Scientist: The target is a bacterial bifunctional deaminase-reductase C-terminal domain-containing protein. Its site spans helices and loops, mixing charged and hydrophobic side chains.

The target sequence is: MSKEAKMKVVLYMAMTANGYIAKEDGETPWSDAAWNNYYSIAKGFRAMILGRRTYEIMRKIDEFDKIGNPFTVVVSYENKKKEKNFNFVKSPKEAIALLKKKGFEKVLLGGGGSVNSSFIKDNLIDEIYIDIEPLIFGKGIKLFADGNFDRKLKLIGVKKTGNLVQAHYEVKR

The starting minibinder, 73 residues long, is: GKTPAEIIKEMFKKGVPSVLRNYMVKLFELLEKAENLDEKRFRELAEEFEKAKEAGDEKGMVRAIDKMIKLLQ

Predicted starting complex, target first:
């Protein structure tokens, strides 16, 4: 019999209509509607997983305060000292194991592209929320970095806010 | 007195459109590299920003930020 808690991994990203989550320099010129959706969704989670670059930006600008200071796991090969609510691990599976041990039933995966790819590659993402901005970038950081994976999705819901479209998918196993 | 870093955090605490988030990131990046910062002028520009924010003047907020960016370079 399994004794491990079940946990749902939910990805949230905003992106351009052609699949970029940031410009090459990391700029995210999203609308207020997309940022409000992000903050609202993130406040509904008590746990979060981030890549190193995203974590550094959010720490620098005190953005964690806007999402309720969740228990945060950073996937990075560089180990840093533990700080209040911030834990560093070297892999998606380590992140999930730590969060399950802590008893979390769901976690928000907040990007960026490399950590998103690491999770989808290992089939570790259960649901995806994508806010699609009415923008096209010619270059930038992709929602998922290149890799060997294909996944099928089931559409759960769609919401329109002005010119912003949010899609909600379940990732099929 | 508040440090320049604390001033930037106060500027973006509330009442700021989310599209200006990238300016906050840029201000911190430049502050890390800044040498011989004219802190008096920096504080004057932060006050200019706060006045624009209270007035709902987004163009004024961006103008103040642009001046702060120039000061930090």
């Amino acid at each position: 019999m399994s004794k491990e808690a079940k946990m749902k991994v939910v990805l949230y990203m905003a992106m351009t209509a052609n699949g970029y989550i940031a410009k090459e320099d990391g700029e995210t010129p999203w609308s207020d509607a997309a940022w409000n959706n992000y903050y609202s969704i993130a406040k509904g989670f008590r746990a979060m997983i981030l890549g190193r670059r995203t974590y550094e930006i959010m720490r620098k600008i005190d953005e964690f305060d806007k999402i309720g200071n969740p228990f945060t796991v950073v996937v990075s090969y560089e180990n840093k000292k533990k700080e209040k609510n911030f834990n560093f691990v070297k892999s998606p599976k380590e992140a999930i194991a730590l969060l399950k041990k802590k008893g979390f039933e769901k976690v928000l995966l907040g990007g960026g592209g490399s950590v998103n790819s690491s999770f989808i590659k290992d089939n570790l993402i259960d649901e995806i929320y994508i806010d699609i901005e009415p923008l096209i970038f010619g270059k930038g950081i992709k929602l998922f970095a290149d890799g060997n994976f294909d996944r099928k999705l089931k559409l759960i819901g769609v919401k329109k806010t002005g010119n912003l479209v949010q899609a909600h998918y379940e990732v099929k196993r | 007195g508040k440090t320049p870093a604390e001033i930037i955090k106060e500027m973006f605490k509330k009442g700021v459109p989310s599209v200006l988030r990238n300016y906050m990131v840029k201000l911190f990046e430049l502050l890390e590299k800044a040498e011989n910062l004219d802190e008096k002028r920096f504080r004057e520009l932060a006050e200019e920003f706060e006045k624009a924010k209270e007035a709902g003047d987004e163009k004024g907020m961006v103008r103040a930020i642009d001046k702060m960016i120039k000061l930090l370079q």

Colleague: Its contacts come from its first two helices. All structures and binding outcomes here are computed, not measured.

Scientist: The first candidate is Ser18Met+Arg21Phe, in helix 2. Ser18 hydrogen-bonds to target Asp32 and touches Trp35; Arg21 lies against target Trp35 and Ile61 and forms a salt bridge with Glu63. Is that an improvement or a regression?

Colleague: A predicted regression, with no reliable placement on the target. Losing the salt bridge may matter, but the two replacements aren't separated here.

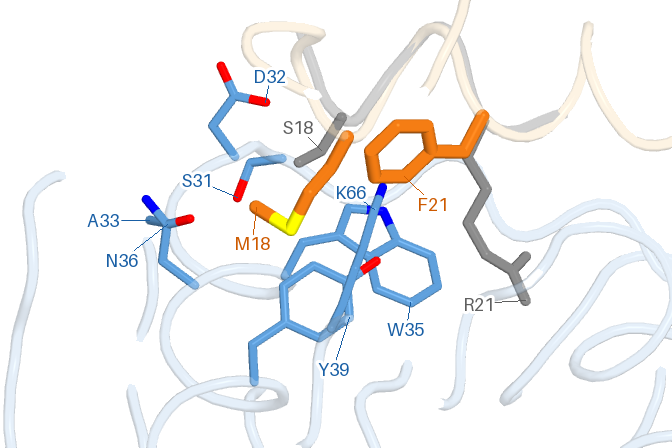
Ser18Met+Arg21Phe overlaid on the parent's pose near target Asp32 and Trp35, with old side chains gray, new ones orange and target residues blue. Dashes in these pictures mark polar contacts in a single prediction; a bond that most other predictions lack is treated as absent in the text.

Scientist: Ser18His+Asn22Val changes that serine and Asn22, which touches target Glu27 and hydrogen-bonds to the Thr28 backbone. What affinity change is expected?

Colleague: A decrease. The binding geometry is uncertain; crowding at 18 or lost hydrogen bonding could contribute.

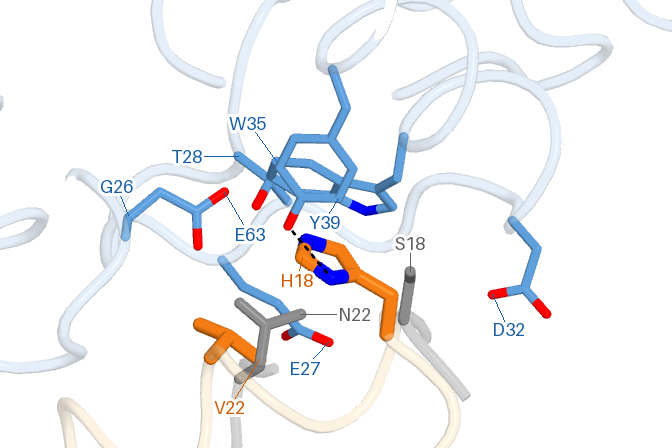
Ser18His+Asn22Val near target Glu27, Thr28, Asp32 and Trp35.

Scientist: Lys9, in helix 1, forms a salt bridge with target Asp62. Which binds more strongly, Lys9Tyr or the parent?

Colleague: The parent, by prediction. The candidate has no dependable pose, perhaps because neutral tyrosine cannot replace the charge pair.

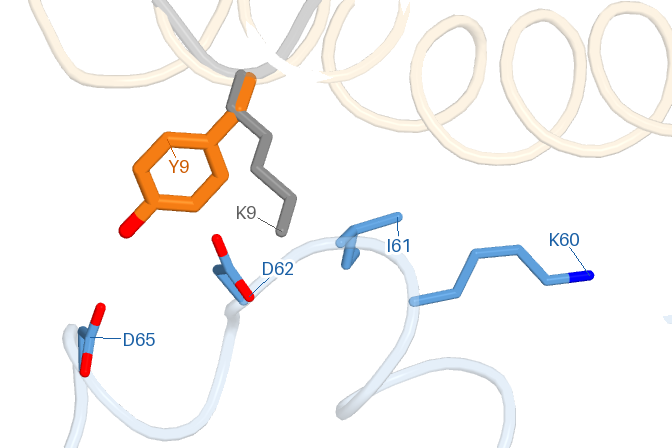
Lys9Tyr overlaid on the parent's pose near target Asp62 and Asp65.

Scientist: Would Lys9Trp, at that same Asp62 contact, bind better or worse?

Colleague: Worse, as modelled, and its placement is unresolved. A larger ring apparently doesn't compensate for the charge.

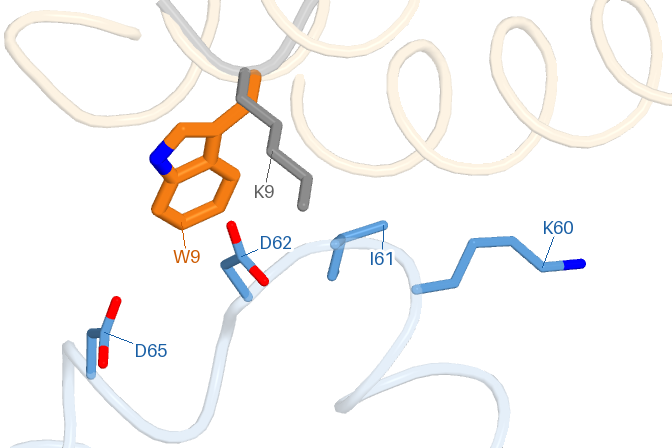
Lys9Trp overlaid on the parent's pose near target Ile61 and Asp62.

Scientist: Is binding gained or reduced when that lysine becomes a small polar residue, with Lys9Asn?

Colleague: Predicted binding is reduced, again without trustworthy contacts. All three replacements suggest that target Asp62 favors a long, positive partner.

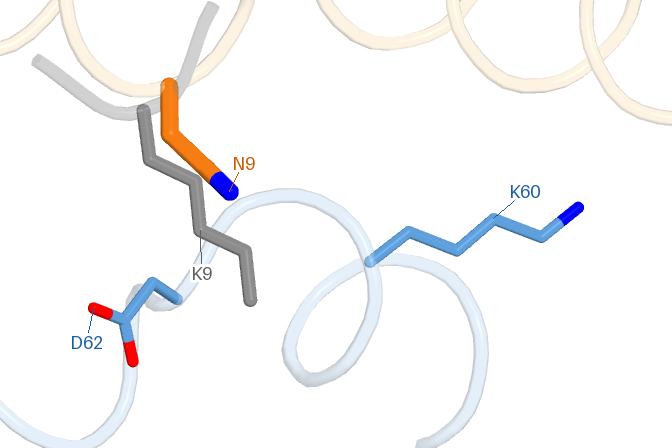
Lys9Asn near target Lys60 and Asp62.

Scientist: Binder Glu32, in helix 2, pairs with target Lys60. Is Glu32Asp an improvement or a regression?

Colleague: Neither; it is predicted to be on par, so the parent stays. The shorter acid keeps the salt bridge, which seems sufficient, although binder Ser18 loses a hydrogen bond to target Asp32.

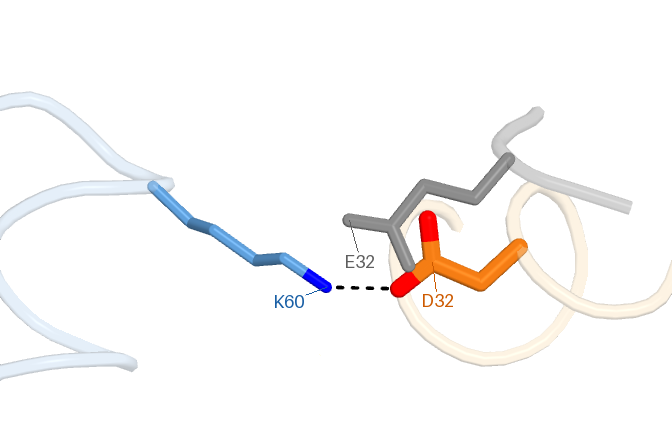
Glu32Asp beside target Lys60.

Scientist: Phe28, in helix 2, rests against target Lys60 and Ile61. What should Phe28Glu do to affinity?

Colleague: A decrease is expected, and no clear pose emerges. Despite the nearby lysine, this spot probably prefers nonpolar packing.

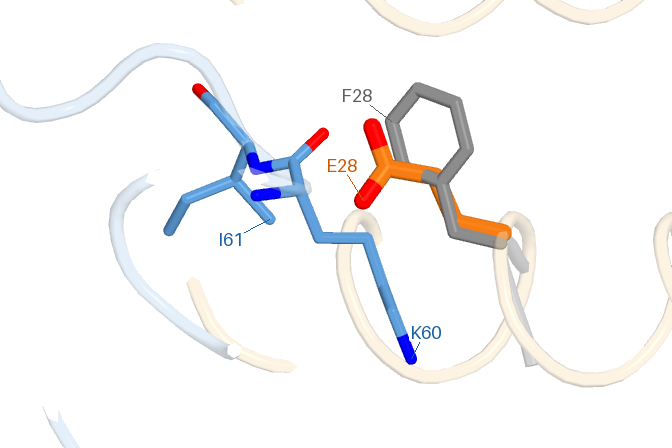
Phe28Glu overlaid on the parent's pose near target Lys60 and Ile61.

Scientist: Asn22Arg replaces the side chain meeting target Glu27 and Thr28. How does it rank against the parent?

Colleague: The parent is predicted to bind more strongly. The candidate can't be placed reliably; arginine may fit poorly against this loop's backbone, even with an acid nearby.

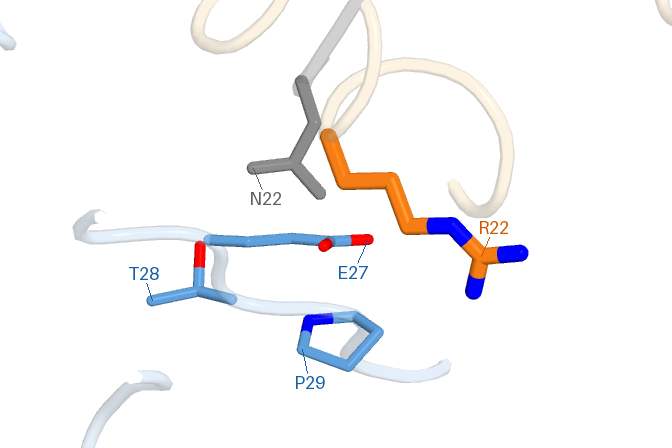
Asn22Arg near target Glu27, Thr28 and Pro29.

Scientist: Val19Ala+Asn22Tyr changes that asparagine along with Val19, which grazes target Trp30 and Asp32 from helix 2. Better or worse?

Colleague: About the same in the prediction, so neither is kept. Ala19 touches target Pro29 and makes a backbone hydrogen bond with Trp30. Tyr22 lies along target Asp25, Gly26 and Glu27, bonding to the Asp25 backbone. Costs elsewhere may offset this: binder Arg21 nears the target's like-charged Lys66, Lys9 loses its packing against target Asp62, and binder Glu29 loses its salt bridge to target Arg53.

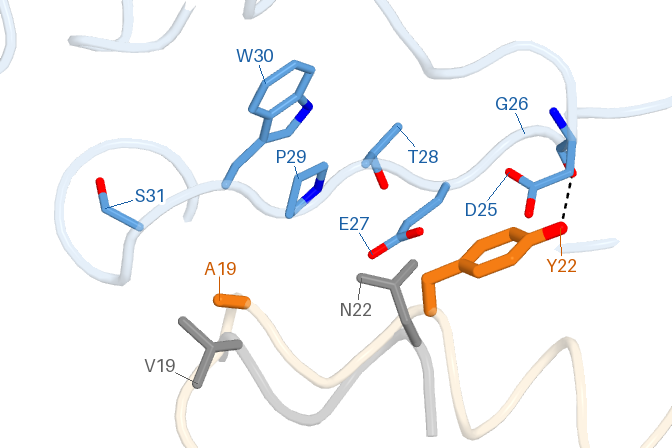
Val19Ala+Asn22Tyr along target residues Asp25 through Ser31.

Scientist: Is binding gained or reduced with Ser18Tyr alone, where serine meets target Asp32 and Trp35?

Colleague: Reduced, computationally, with no settled pose. Together with the methionine and histidine candidates, that suggests limited room here.

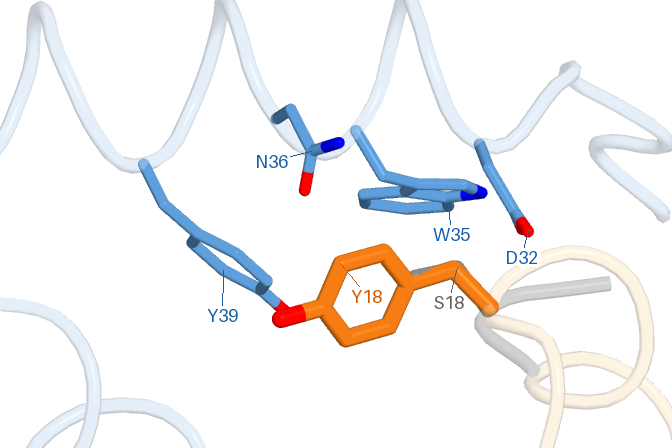
Ser18Tyr near target Asp32, Trp35, Asn36 and Tyr39.

Scientist: Phe12, in helix 1, makes no consistent target contact. Is Phe12Gly an improvement or a regression?

Colleague: Neither, as computed, and it isn't carried forward. Gly12 brushes target Lys66, while binder Met24 loses contact with target Ile61. The ring probably contributes little to the interface.

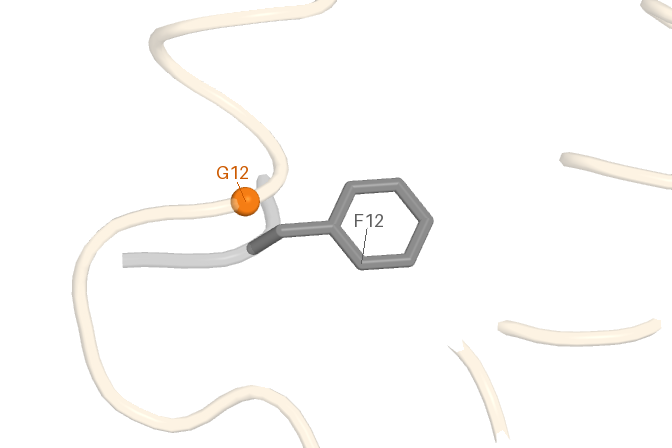
Phe12Gly, with no target residue close enough to draw.

Scientist: Val19Leu+Phe28Leu alters the light contact with target Trp30 and Asp32, and the packing against Lys60 and Ile61. What is the expected affinity change?

Colleague: None to speak of, so the starting design remains the parent. Leu19 skims target Trp30, and Leu28 retains only Lys60. Binder Glu29 gains contact with that lysine, while Arg21 loses target Ile61. An aromatic ring seems unnecessary at 28.

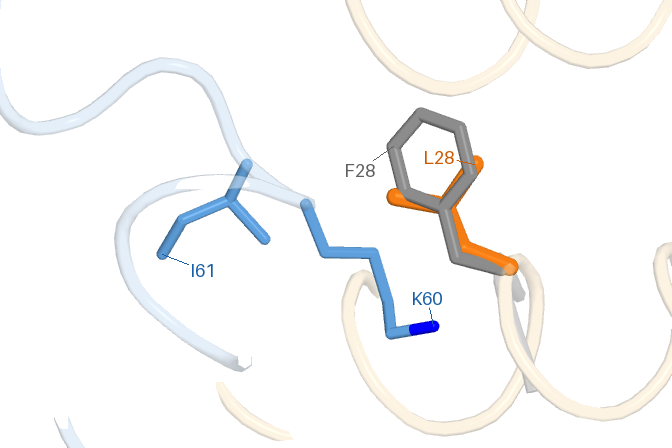
Phe28Leu beside target Lys60 and Ile61.

Scientist: Val19Arg puts a positive charge where valine just reaches target Trp30 and Asp32. Which binds more strongly, candidate or parent?

Colleague: The candidate appears far stronger in the prediction and becomes the parent. Arg19 lies against target Ser31 and Asp32, making a salt bridge and a backbone hydrogen bond to Asp32. Binder Ser18 gives up its packing and one hydrogen bond to that acid. Arginine likely supplies charge and reach that valine, alanine and leucine lack.

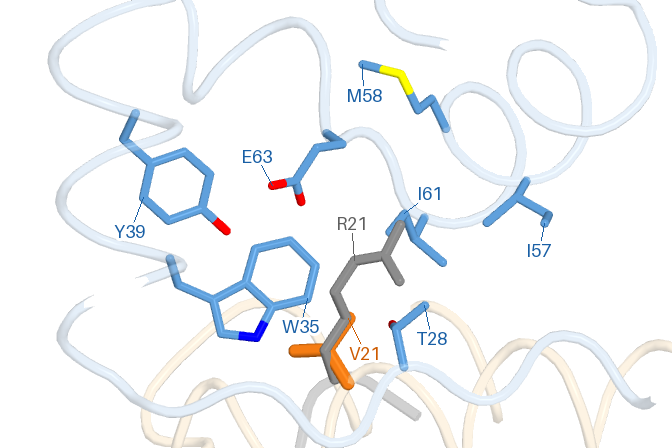
For comparison, Arg21Val near target Trp35, Ile61 and Glu63.

Scientist: Before building on that, step back to Arg21Val, which comes just ahead of Val19Arg in the series and is made from the starting design. It replaces the arginine touching target Trp35, Ile61 and Glu63. Better or worse than that design?

Colleague: Worse, as modelled, with its position on the target undetermined. Valine probably lacks both the reach and the charge for those contacts. Arg21 therefore stays, and only Val19Arg is carried forward.

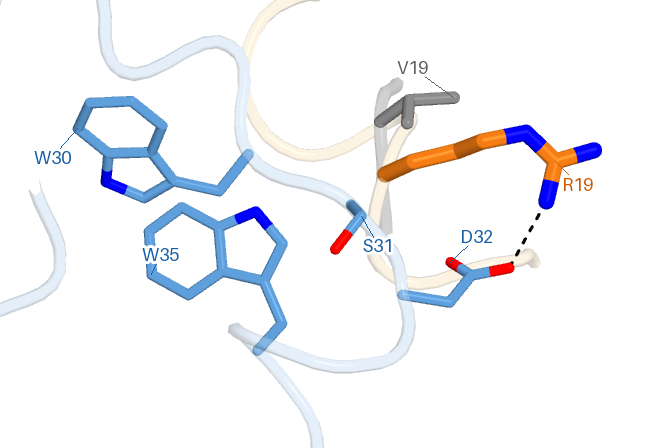
Val19Arg near target Trp30, Ser31, Asp32 and Trp35.

Scientist: In the new parent, Arg21Glu reverses the charge facing target Glu63. Is binding gained or reduced?

Colleague: Predicted binding is greatly reduced, and no credible pose remains. Repulsion probably replaces the salt bridge, consistent with the phenylalanine and valine candidates also missing that positive charge.

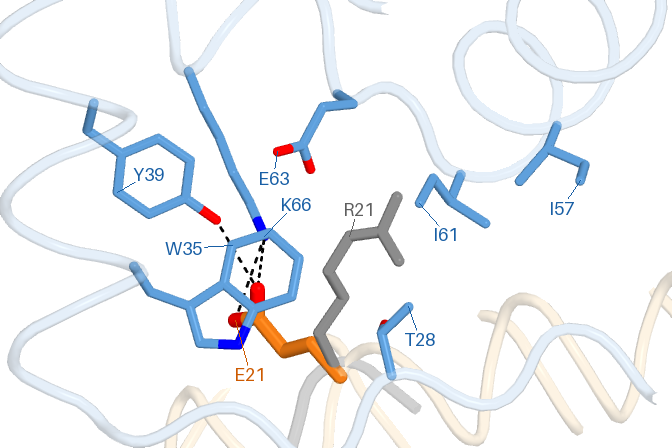
Arg21Glu near target Trp35, Ile61 and Glu63.

Scientist: Pro17, in a binder loop, only brushes target Asp32. Is Pro17Ile an improvement or a regression?

Colleague: A predicted regression. Ile17 makes the same faint contact and binder Ser18 regains packing against target Asp32, so the contacts don't explain it. Proline may help shape the turn into helix 2.

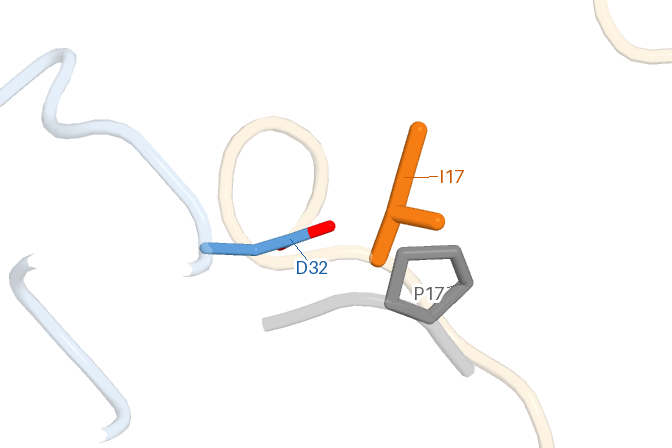
Pro17Ile beside target Asp32.

Scientist: Ser18 now touches target Trp35 and makes a backbone hydrogen bond to Asp32. What affinity change is expected for Ser18Pro?

Colleague: An increase, making this the parent. Pro18 loses the hydrogen bond but nestles against both target residues. Its compact ring may fit where larger side chains don't, and may steady the start of the helix.

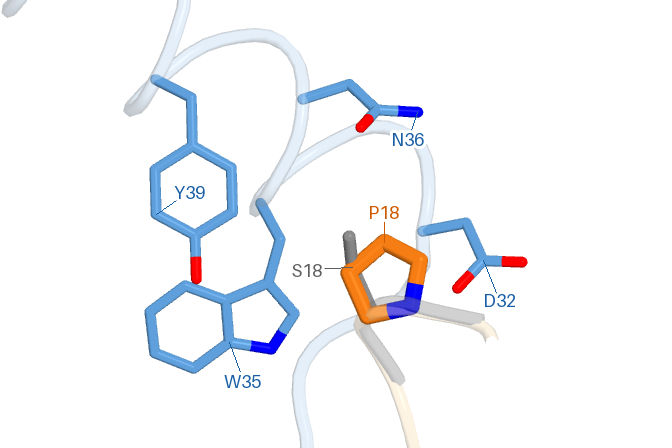
Ser18Pro near target Asp32, Trp35, Asn36 and Tyr39.

Scientist: Ala5, in helix 1, has no lasting target contact, while Phe28 meets target Lys60 and Ile61. How does Ala5Val+Phe28Met rank against the parent?

Colleague: The candidate is predicted to bind more strongly, and both replacements are kept. Val5 still makes no regular contact, and Met28 touches only target Lys60, so the contacts offer no clear explanation. Methionine's flexibility or better packing within the binder might help, but neither replacement can be credited alone.

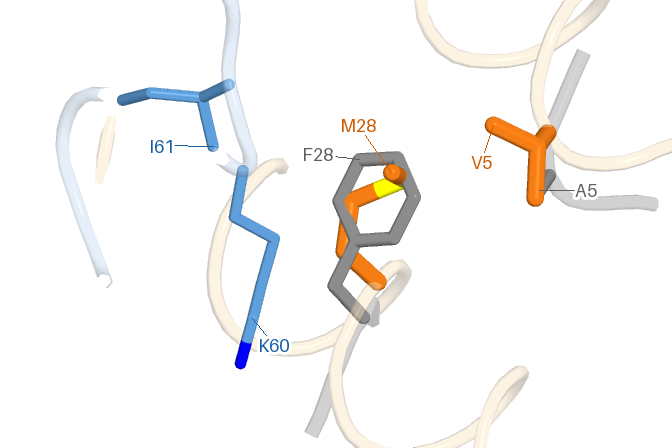
Ala5Val+Phe28Met, with target Lys60 and Ile61.

Scientist: Which design is best overall?

Colleague: Ala5Val+Ser18Pro+Val19Arg+Phe28Met, which has a confidently modelled interface and far better predicted binding than the start.

Its sequence is: GKTPVEIIKEMFKKGVPPRLRNYMVKLMELLEKAENLDEKRFRELAEEFEKAKEAGDEKGMVRAIDKMIKLLQ

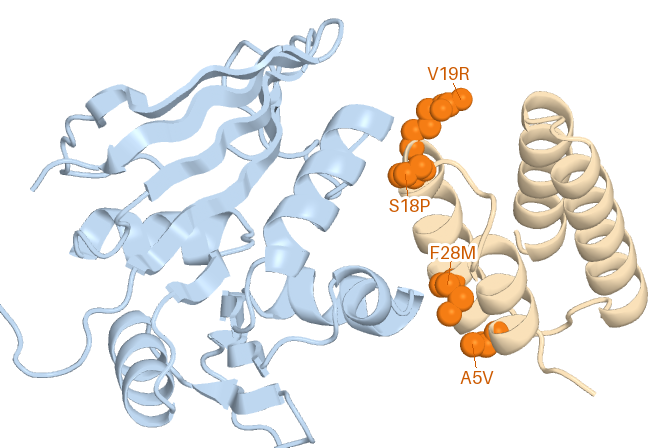
The final complex, with the target pale blue, the binder pale orange and side chains that differ from the start as orange spheres.

Scientist: So what does this target want from a binder?

Colleague: The predictions favor long, positive side chains facing three target acids: binder Lys9 with Asp62, Arg19 with Asp32, and Arg21 with Glu63. They also favor compact Pro18 against target Trp35 and a nonpolar residue at binder position 28. In the best design, binder Met24 and Val25 cover target Ile61, Asn22 hydrogen-bonds to the target's loop backbone, and an acid at binder position 32 pairs with target Lys60.

They argue against removing the positive charge at binder positions 9 or 21, and especially against reversing it at 21. They also disfavor bulky residues at 18, arginine at 22, glutamate at 28 and isoleucine in place of Pro17.